Designing a minibinder against a YbaY family lipoprotein

The site on this YbaY family lipoprotein, from Hyphomicrobiales, poses a mixed chemical problem. Its strands and loops place nonpolar side chains among hydroxyl groups, charges and exposed backbone, so a binder must cover greasy surface without stranding polar groups. All structures and binding effects here are computed predictions, not experimental findings.

Target sequence: MIERRTALLCLAAAMASLSGPALAATAVISGTVTYRERVALPPGARLEVKLLDVSLADAPARTLAATTIRPHGGVPIPYRLRIDRSRIRPGHSYALQAQIFVGRQLWFTTTTRHGVFGDGPDMTDIMVQRVASAAGGAR

Starting binder, a helical design of 72 residues: DKLQYILRAWYEFQERAAERPGGSYREDFRKFLEELAKRFPELKPIAEEVLGNPEKSVQESFWEFLERARAQ

Folding the sequences together gives this model.
């Protein structure tokens, strides 16, 4: 009588082995970064594109993904950004930021919201604005 | 150029905040906009309106500030 109940408990342990690894949902954001100025980027310029979570009222934006591109010519500069889609939460606000550096100096940055993963279309073609440059600024 | 000055100042603000964590990021942003409004008094009403909406993040508030500053 007692042996029937113990046999049933041994069968439950075998069913846990059917769990496979969870597949990460990967998304790729691709687009271009451009500016309107007719300015060639010197050798060693780099473009940084970041996905930011901008939901926290009292904290800096949190970087969820980033890529660095060394442009081979002028604008537009193509980019690809790989993102773990499982990190994208409902009710959060996300945006792209692009910055172009020459050495340690910021030359261009985004000045408007480039929203992604929201209610509207993804804003993946990014316009940046010139930051005043000490090296070339005739202002 | 007013826009270029604001963008350089914003980059420097973010660098300082990253180097000295702690305190209130929103209070530091308030001081940042107040200093811009001293340099460019015409931006003071925009700064006050943006700071009056504490529900928006600092990053979103700064983009709104820029959009309105550019429209002048």
């Amino acid at each position: 009588m007692i042996e029937r109940r113990t046999a049933l408990l041994c069968l439950a342990a075998a069913m846990a082995s059917l769990s496979g690894p969870a597949l990460a949902a990967t998304a790729v954001i691709s687009g271009t970064v451009t500016y309107r100025e007719r300015v060639a980027l010197p050798p060693g310029a780099r473009l940084e594109v970041k996905l930011l979570d901008v939901s926290l009222a009292d904290a800096p934006a949190r970087t969820l993904a980033a890529t660095t591109i060394r442009p081979h010519g002028g604008v537009p500069i193509p980019y690809r950004l790989r993102i773990d889609r499982s990190r994208i939460r409902p009710g959060h606000s996300y945006a792209l930021q692009a910055q172009i550096f020459v050495g340690r100096q910021l030359w261009f940055t985004t000045t408007t919201r480039h929203g992604v993963f929201g209610d509207g279309p993804d804003m993946t073609d990014i316009m940046v604005q010139r930051v005043a440059s000490a090296a070339g600024g005739a202002r | 150029d007013k826009l270029q000055y604001i963008l350089r100042a914003w980059y420097e603000f973010q660098e300082r905040a990253a180097e000295r964590p702690g305190g209130s990021y929103r209070e530091d942003f308030r001081k940042f906009l107040e200093e811009l409004a001293k340099r460019f008094p015409e931006l003071k009403p925009i700064a006050e309106e943006v700071l009056g909406n504490p529900e928006k993040s600092v990053q979103e508030s700064f983009w709104e500030f820029l959009e309105r500053a550019r429209a002048q």

Edits always refer to the binder, and each variant is built on the running best, initially the starting design.

1. D1Y+S57H. D1 has no steady contact, while loop residue S57 hydrogen-bonds to the backbone of target V54. Does this pair cost any binding? Result: Yes, predicted binding is lost. Y1 remains idle. H57 spreads over target V54, L56, A57 and A61 and finds new backbone hydrogen bonds, but the original one disappears, as does the bond from binder R26 to target A57. The larger ring may disturb the fit against this loop.

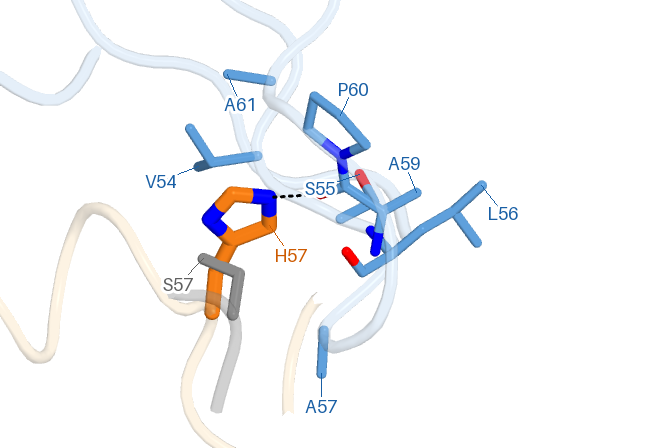
S57H beside target V54, L56, A57 and A61, with the old side chain gray, the new one orange and target residues blue. Only one of the repeated predictions is pictured each time, with dashes for its possible hydrogen bonds; the discussion ignores those that don't recur across predictions.

2. R8W+Y25L. R8, in helix 1, lies against target V131 and hydrogen-bonds to the A132 backbone; Y25, in helix 2, covers target D58, A59 and P60. Could these edits weaken the interaction? Result: Yes, the model says they likely do. L25 keeps the same partners, but W8 touches only target A135. Losing arginine's backbone bond is a plausible cause, though the edits are not separated.

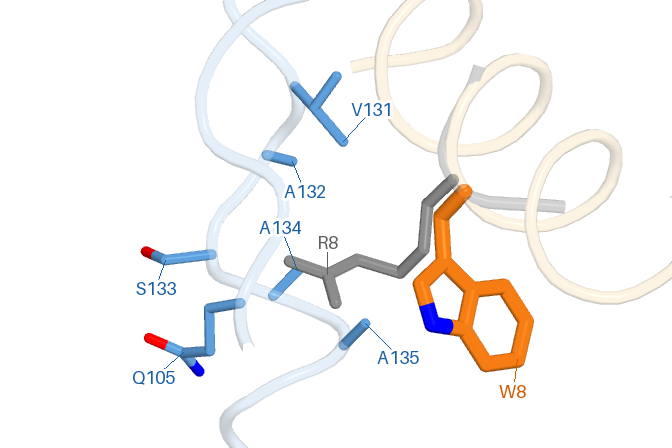
R8W near target V131, A132 and A135.

3. D1V+Q4L+Q59D. D1 is free, Q4 rests on target A132, and Q59, in helix 4, rests on target V54. Is this variant a stronger binder than the running best? Result: No, it is predicted to be far weaker. The model cannot place it reliably, so there are no contacts to explain the drop.

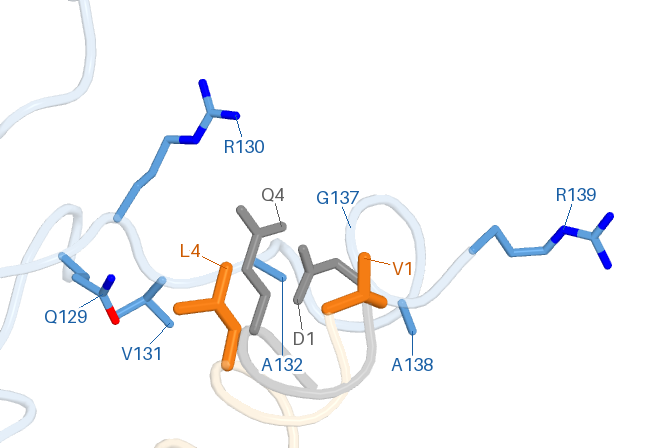
Q4L and D1V, with target Q129 to A132.

4. L3V. L3, in helix 1, has no lasting partner. How does predicted affinity change? Result: It rises, and L3V is carried forward. V3 only grazes target Q129, but binder Q4 gains a backbone-to-backbone hydrogen bond with target A132, R26 settles on target D58, and R70 bonds to target Q129. The smaller side chain probably acts indirectly, letting the binder seat better.

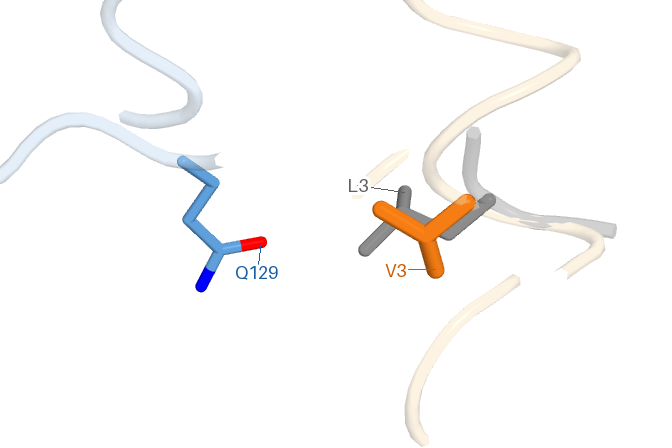
L3V beside target Q129.

5. R26K+W63T+L66N. R26 bonds to the backbone of target A57 and forms a salt bridge with D58. In helix 4, W63 covers target V54, A95, T112 and R113, and L66 meets target T111. Is this set expected to enhance or reduce affinity? Result: It is expected to reduce it sharply. No dependable pose emerges. Removing so much nonpolar surface may matter, but no single edit can be blamed.

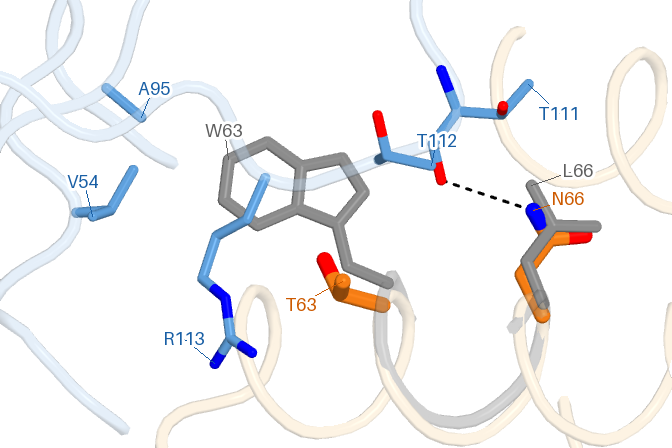
W63T and L66N, with target V54, A95 and T111 to R113.

6. W63Y. W63 spans target V54, A95, T112 and R113. Should this variant be considered a downgrade? Result: Yes, a predicted downgrade. Y63 sits on target T111 to R113 and leaves V54 and A95, while binder S57 and E60 also lose hold of V54. In this background, the smaller ring seems to loosen the surrounding contacts.

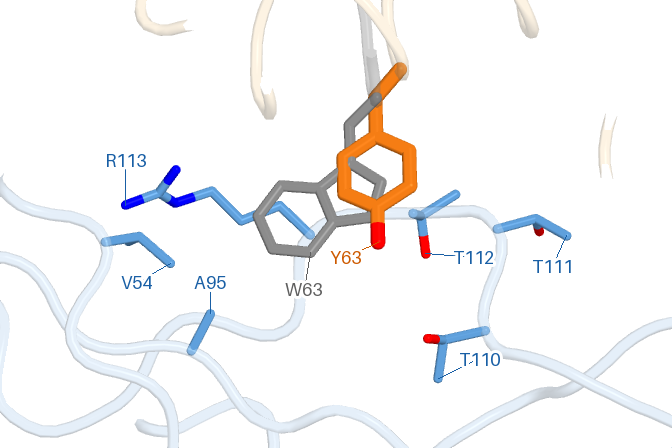
W63Y among target V54, A95 and T111 to R113.

7. Y11L+W63L. Y11, in helix 1, lies on target F101 and L106, and W63 occupies the patch just described. Do two leucines cost any binding? Result: Yes, the predicted loss is large. L11 has no steady partner, L63 reaches only target T111, and the pose shifts, with binder Q4 trading its bond to target A132 for others. Leucine may lack the reach of the rings, though either edit could dominate.

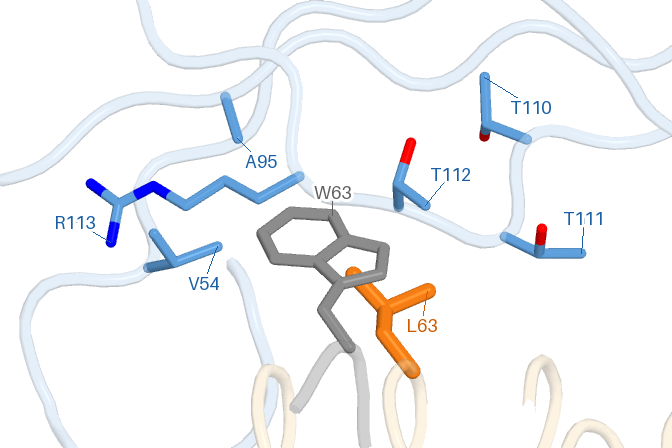
W63L among target V54, A95 and T110 to R113.

8. Q4N+Y5F+L7Q. Q4 touches target R130, V131 and A132, Y5 brushes the target's tail, and L7 sits on target T109, T111 and V131. Could these edits weaken the interaction? Result: Yes, weakening is predicted. N4 keeps only A132, without the backbone bond, and F5 just skims that residue. Q7 retains T111 and bonds to target Q129. That new bond apparently cannot offset the looser hold on V131 and A132.

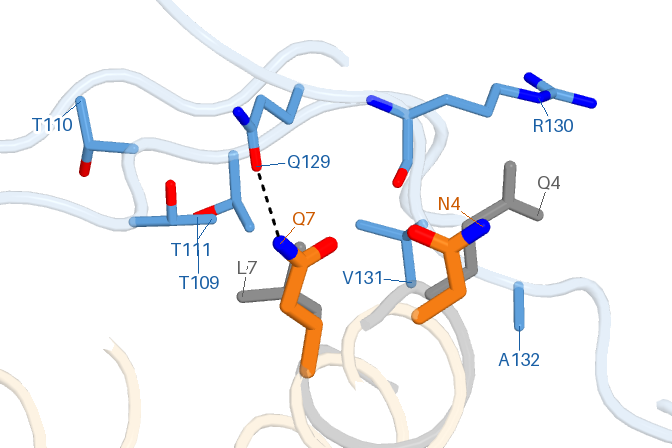
L7Q and Q4N, with target T109 to T111 and Q129 to A132.

9. Y5N+S57L. Y5 lightly touches target A132, G137 and A138, and S57 bonds to the target's V54 backbone. Is this variant stronger than the running best? Result: No, it is modelled as weaker. The binder docks differently, with N5 free and L57 grazing target D58. Leucine has no hydroxyl to make serine's bond, which may contribute.

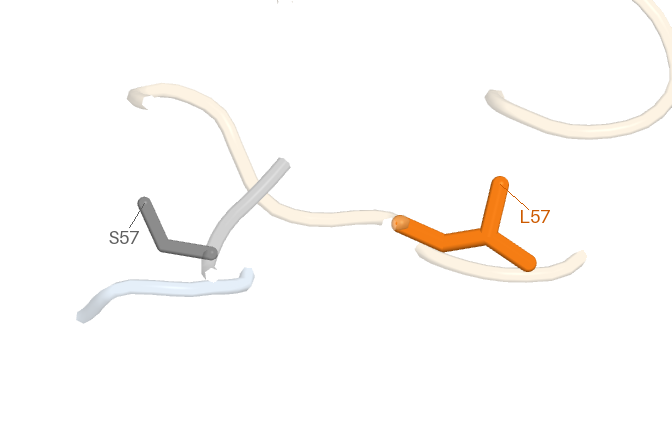
S57L, with the old binder laid onto the new pose and no target residue close enough to draw.

10. Q4E. Q4 lies along target R130 to A132, bonded backbone to backbone with A132. What happens to predicted affinity? Result: It holds about steady, and the edit is not kept. E4 preserves that bond and forms a salt bridge with target R130, but also sits near the like-charged target E37. Attraction and repulsion may cancel.

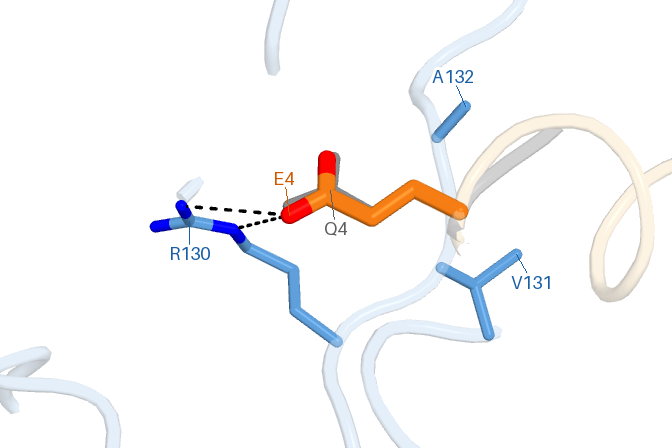
Q4E beside target R130, V131 and A132.

11. Q4Y+E60K. Q4 holds target R130 to A132, while E60, in helix 4, touches target V54 and pairs with R113. Are these edits expected to enhance or reduce affinity? Result: A large reduction is expected. Y4 and binder R8 both lose contact with target A132. K60 bonds to target S93 but puts a positive charge beside R113. Both repulsion and lost contact could contribute.

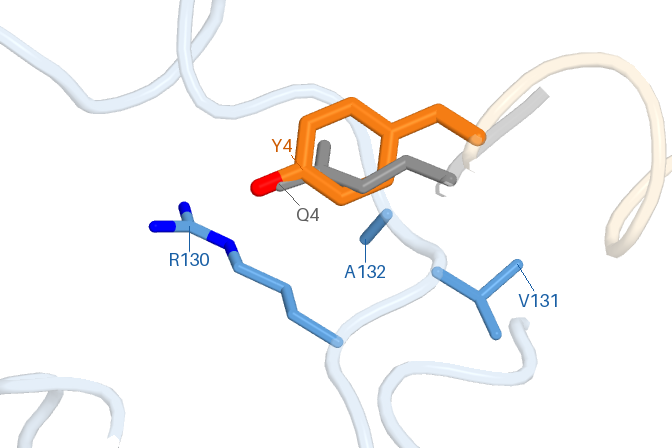
Q4Y beside target R130, V131 and A132.

12. E60Q. E60 rests on target V54 and forms a salt bridge with R113. Is neutralizing it a downgrade? Result: No, it is predicted to be essentially a lateral move, and it is not kept. Q60 only brushes target V54 and S93. The salt bridge seems to add little, perhaps because water solvates both charges well.

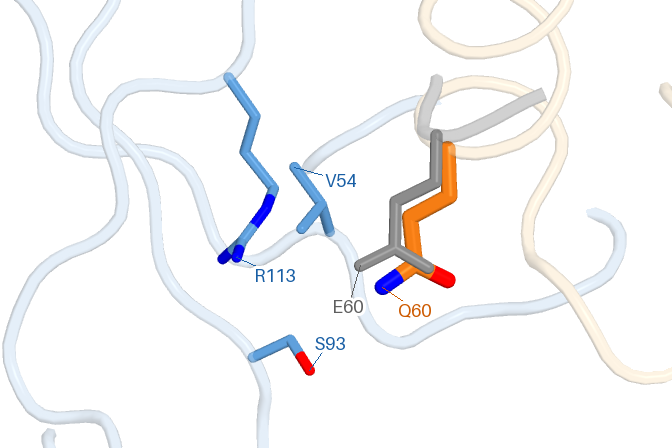
E60Q near target V54, S93 and R113.

13. Q4E+V58P+E60Q. Q4 and E60 have the contacts described above, and V58, at the start of helix 4, bonds backbone to backbone with target A57. Does this combination cost any binding? Result: No, it gains predicted binding and becomes the running best. E4 keeps the A132 bond, Q60 touches target V54, and P58 rests against A57 in place of the hydrogen bond. Proline may stiffen the start of the helix. Since the other edits changed little individually, V58P is a plausible contributor, but it is never tested alone.

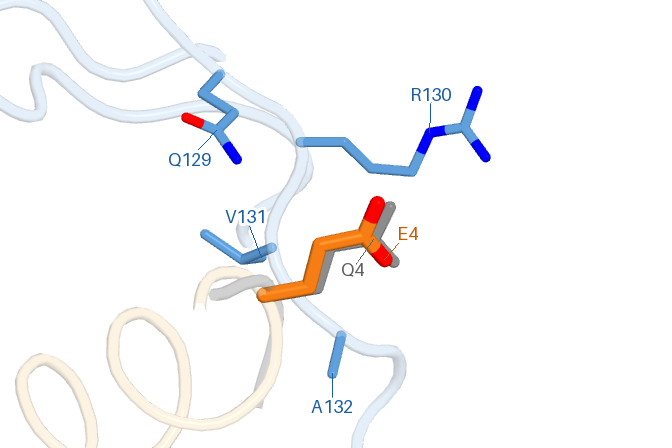
Q4E beside target Q129 to A132.

14. E4L+Q60F. E4 lies along target R130 to A132, and Q60 touches target V54. Could these nonpolar replacements weaken the interaction? Result: Yes, severely, according to the model. L4 keeps only target V131, F60 moves onto target R113, and binder R8 loses its bonds to the backbones of target L106 and A132. The added greasy surface seems a poor exchange for those backbone bonds.

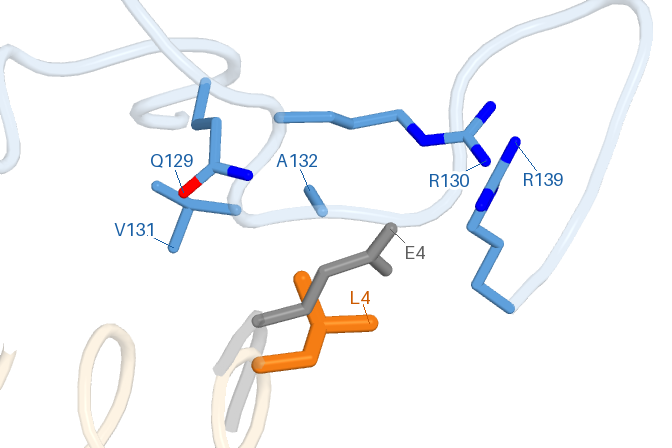
E4L, with target Q129 to A132 and R139.

15. L7A+E64D. L7 contacts target T109, T111, Q129 and V131, while E64, in helix 4, has no steady partner. Is this variant stronger than the running best? Result: Yes, it is predicted to be stronger, and both edits are carried forward. A7 touches only V131, binder R8 regains contact with that residue, and D64 forms a salt bridge with target R113. Either a closer seat for helix 1 or the new charge pair could be responsible.

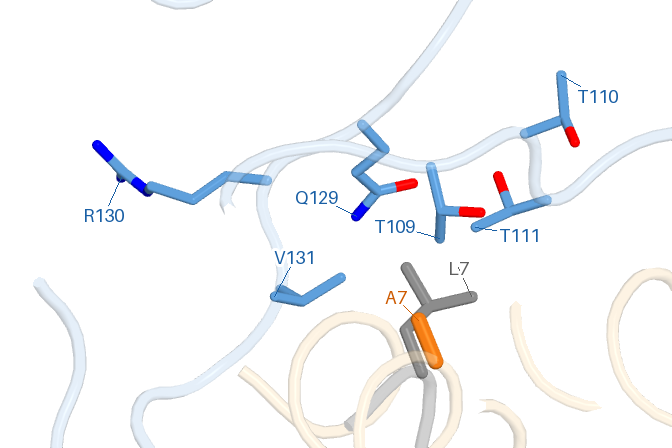
L7A near target T109, T111, Q129 and V131.

16. E4D+W63D. E4 pairs with target R130 and bonds to the A132 backbone; W63 covers target V54, A95, T112 and R113. How does predicted affinity respond? Result: It stays about level, and the edits are not kept. D4 preserves the backbone bond and adds a bond to target Q129, while D63 hardly touches R113. Binder V3 gains target T111, and Q60 bonds to target S93. These contacts do not readily explain why losing tryptophan is tolerated here.

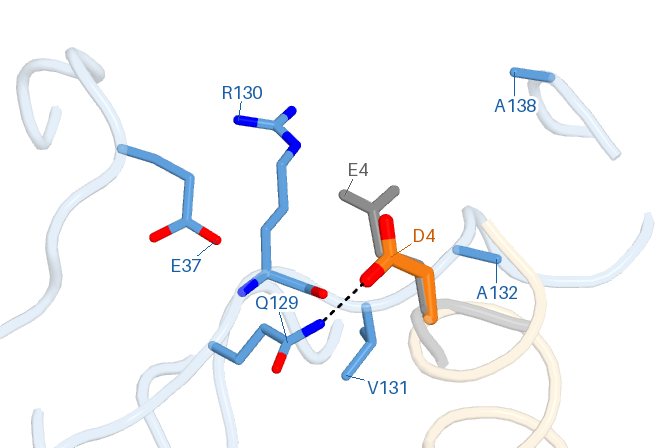
E4D, with target E37 and Q129 to A132.

The best design overall is variant 15, which carries L3V+Q4E+L7A+V58P+E60Q+E64D and is predicted to bind far better than the start.

Final sequence: DKVEYIARAWYEFQERAAERPGGSYREDFRKFLEELAKRFPELKPIAEEVLGNPEKSPQQSFWDFLERARAQ

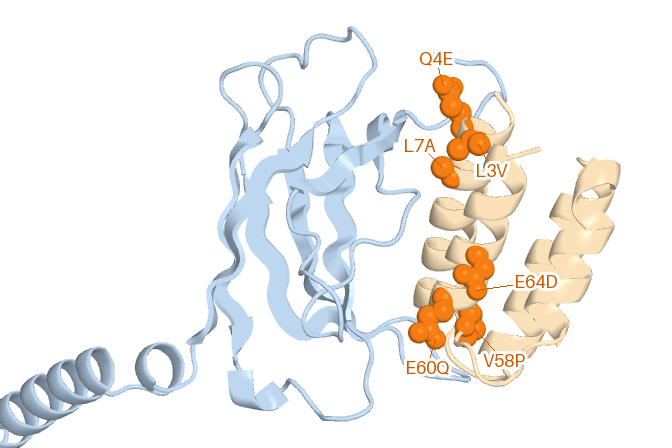
The final complex, with the target pale blue, the binder pale orange and side chains that differ from the start as orange spheres.

The predictions favor a helix 1 that sits closely along target Q129 to A132. That means valine at binder position 3 and glutamine or an acid at 4, with the backbone bond to A132 intact. The best design also has a small alanine at 7, arginine at 8, and tyrosine at 11 against target F101 and L106.

At the target loop from V54 to A61, the favored arrangement uses binder Y25 as a cover, R26 and a small S57 as partners for the backbone, and P58 and Q59 for packing. Near target R113, position 60 accepts glutamate or glutamine, and aspartate at 64 supplies the opposite charge. Tryptophan at 63 is preferred to tyrosine, though one later variant manages without it.

The predictions argue against leucine or tyrosine at 4, bulk at 57, and lysine or phenylalanine at 60, with the caution that each of these is tested only alongside other edits.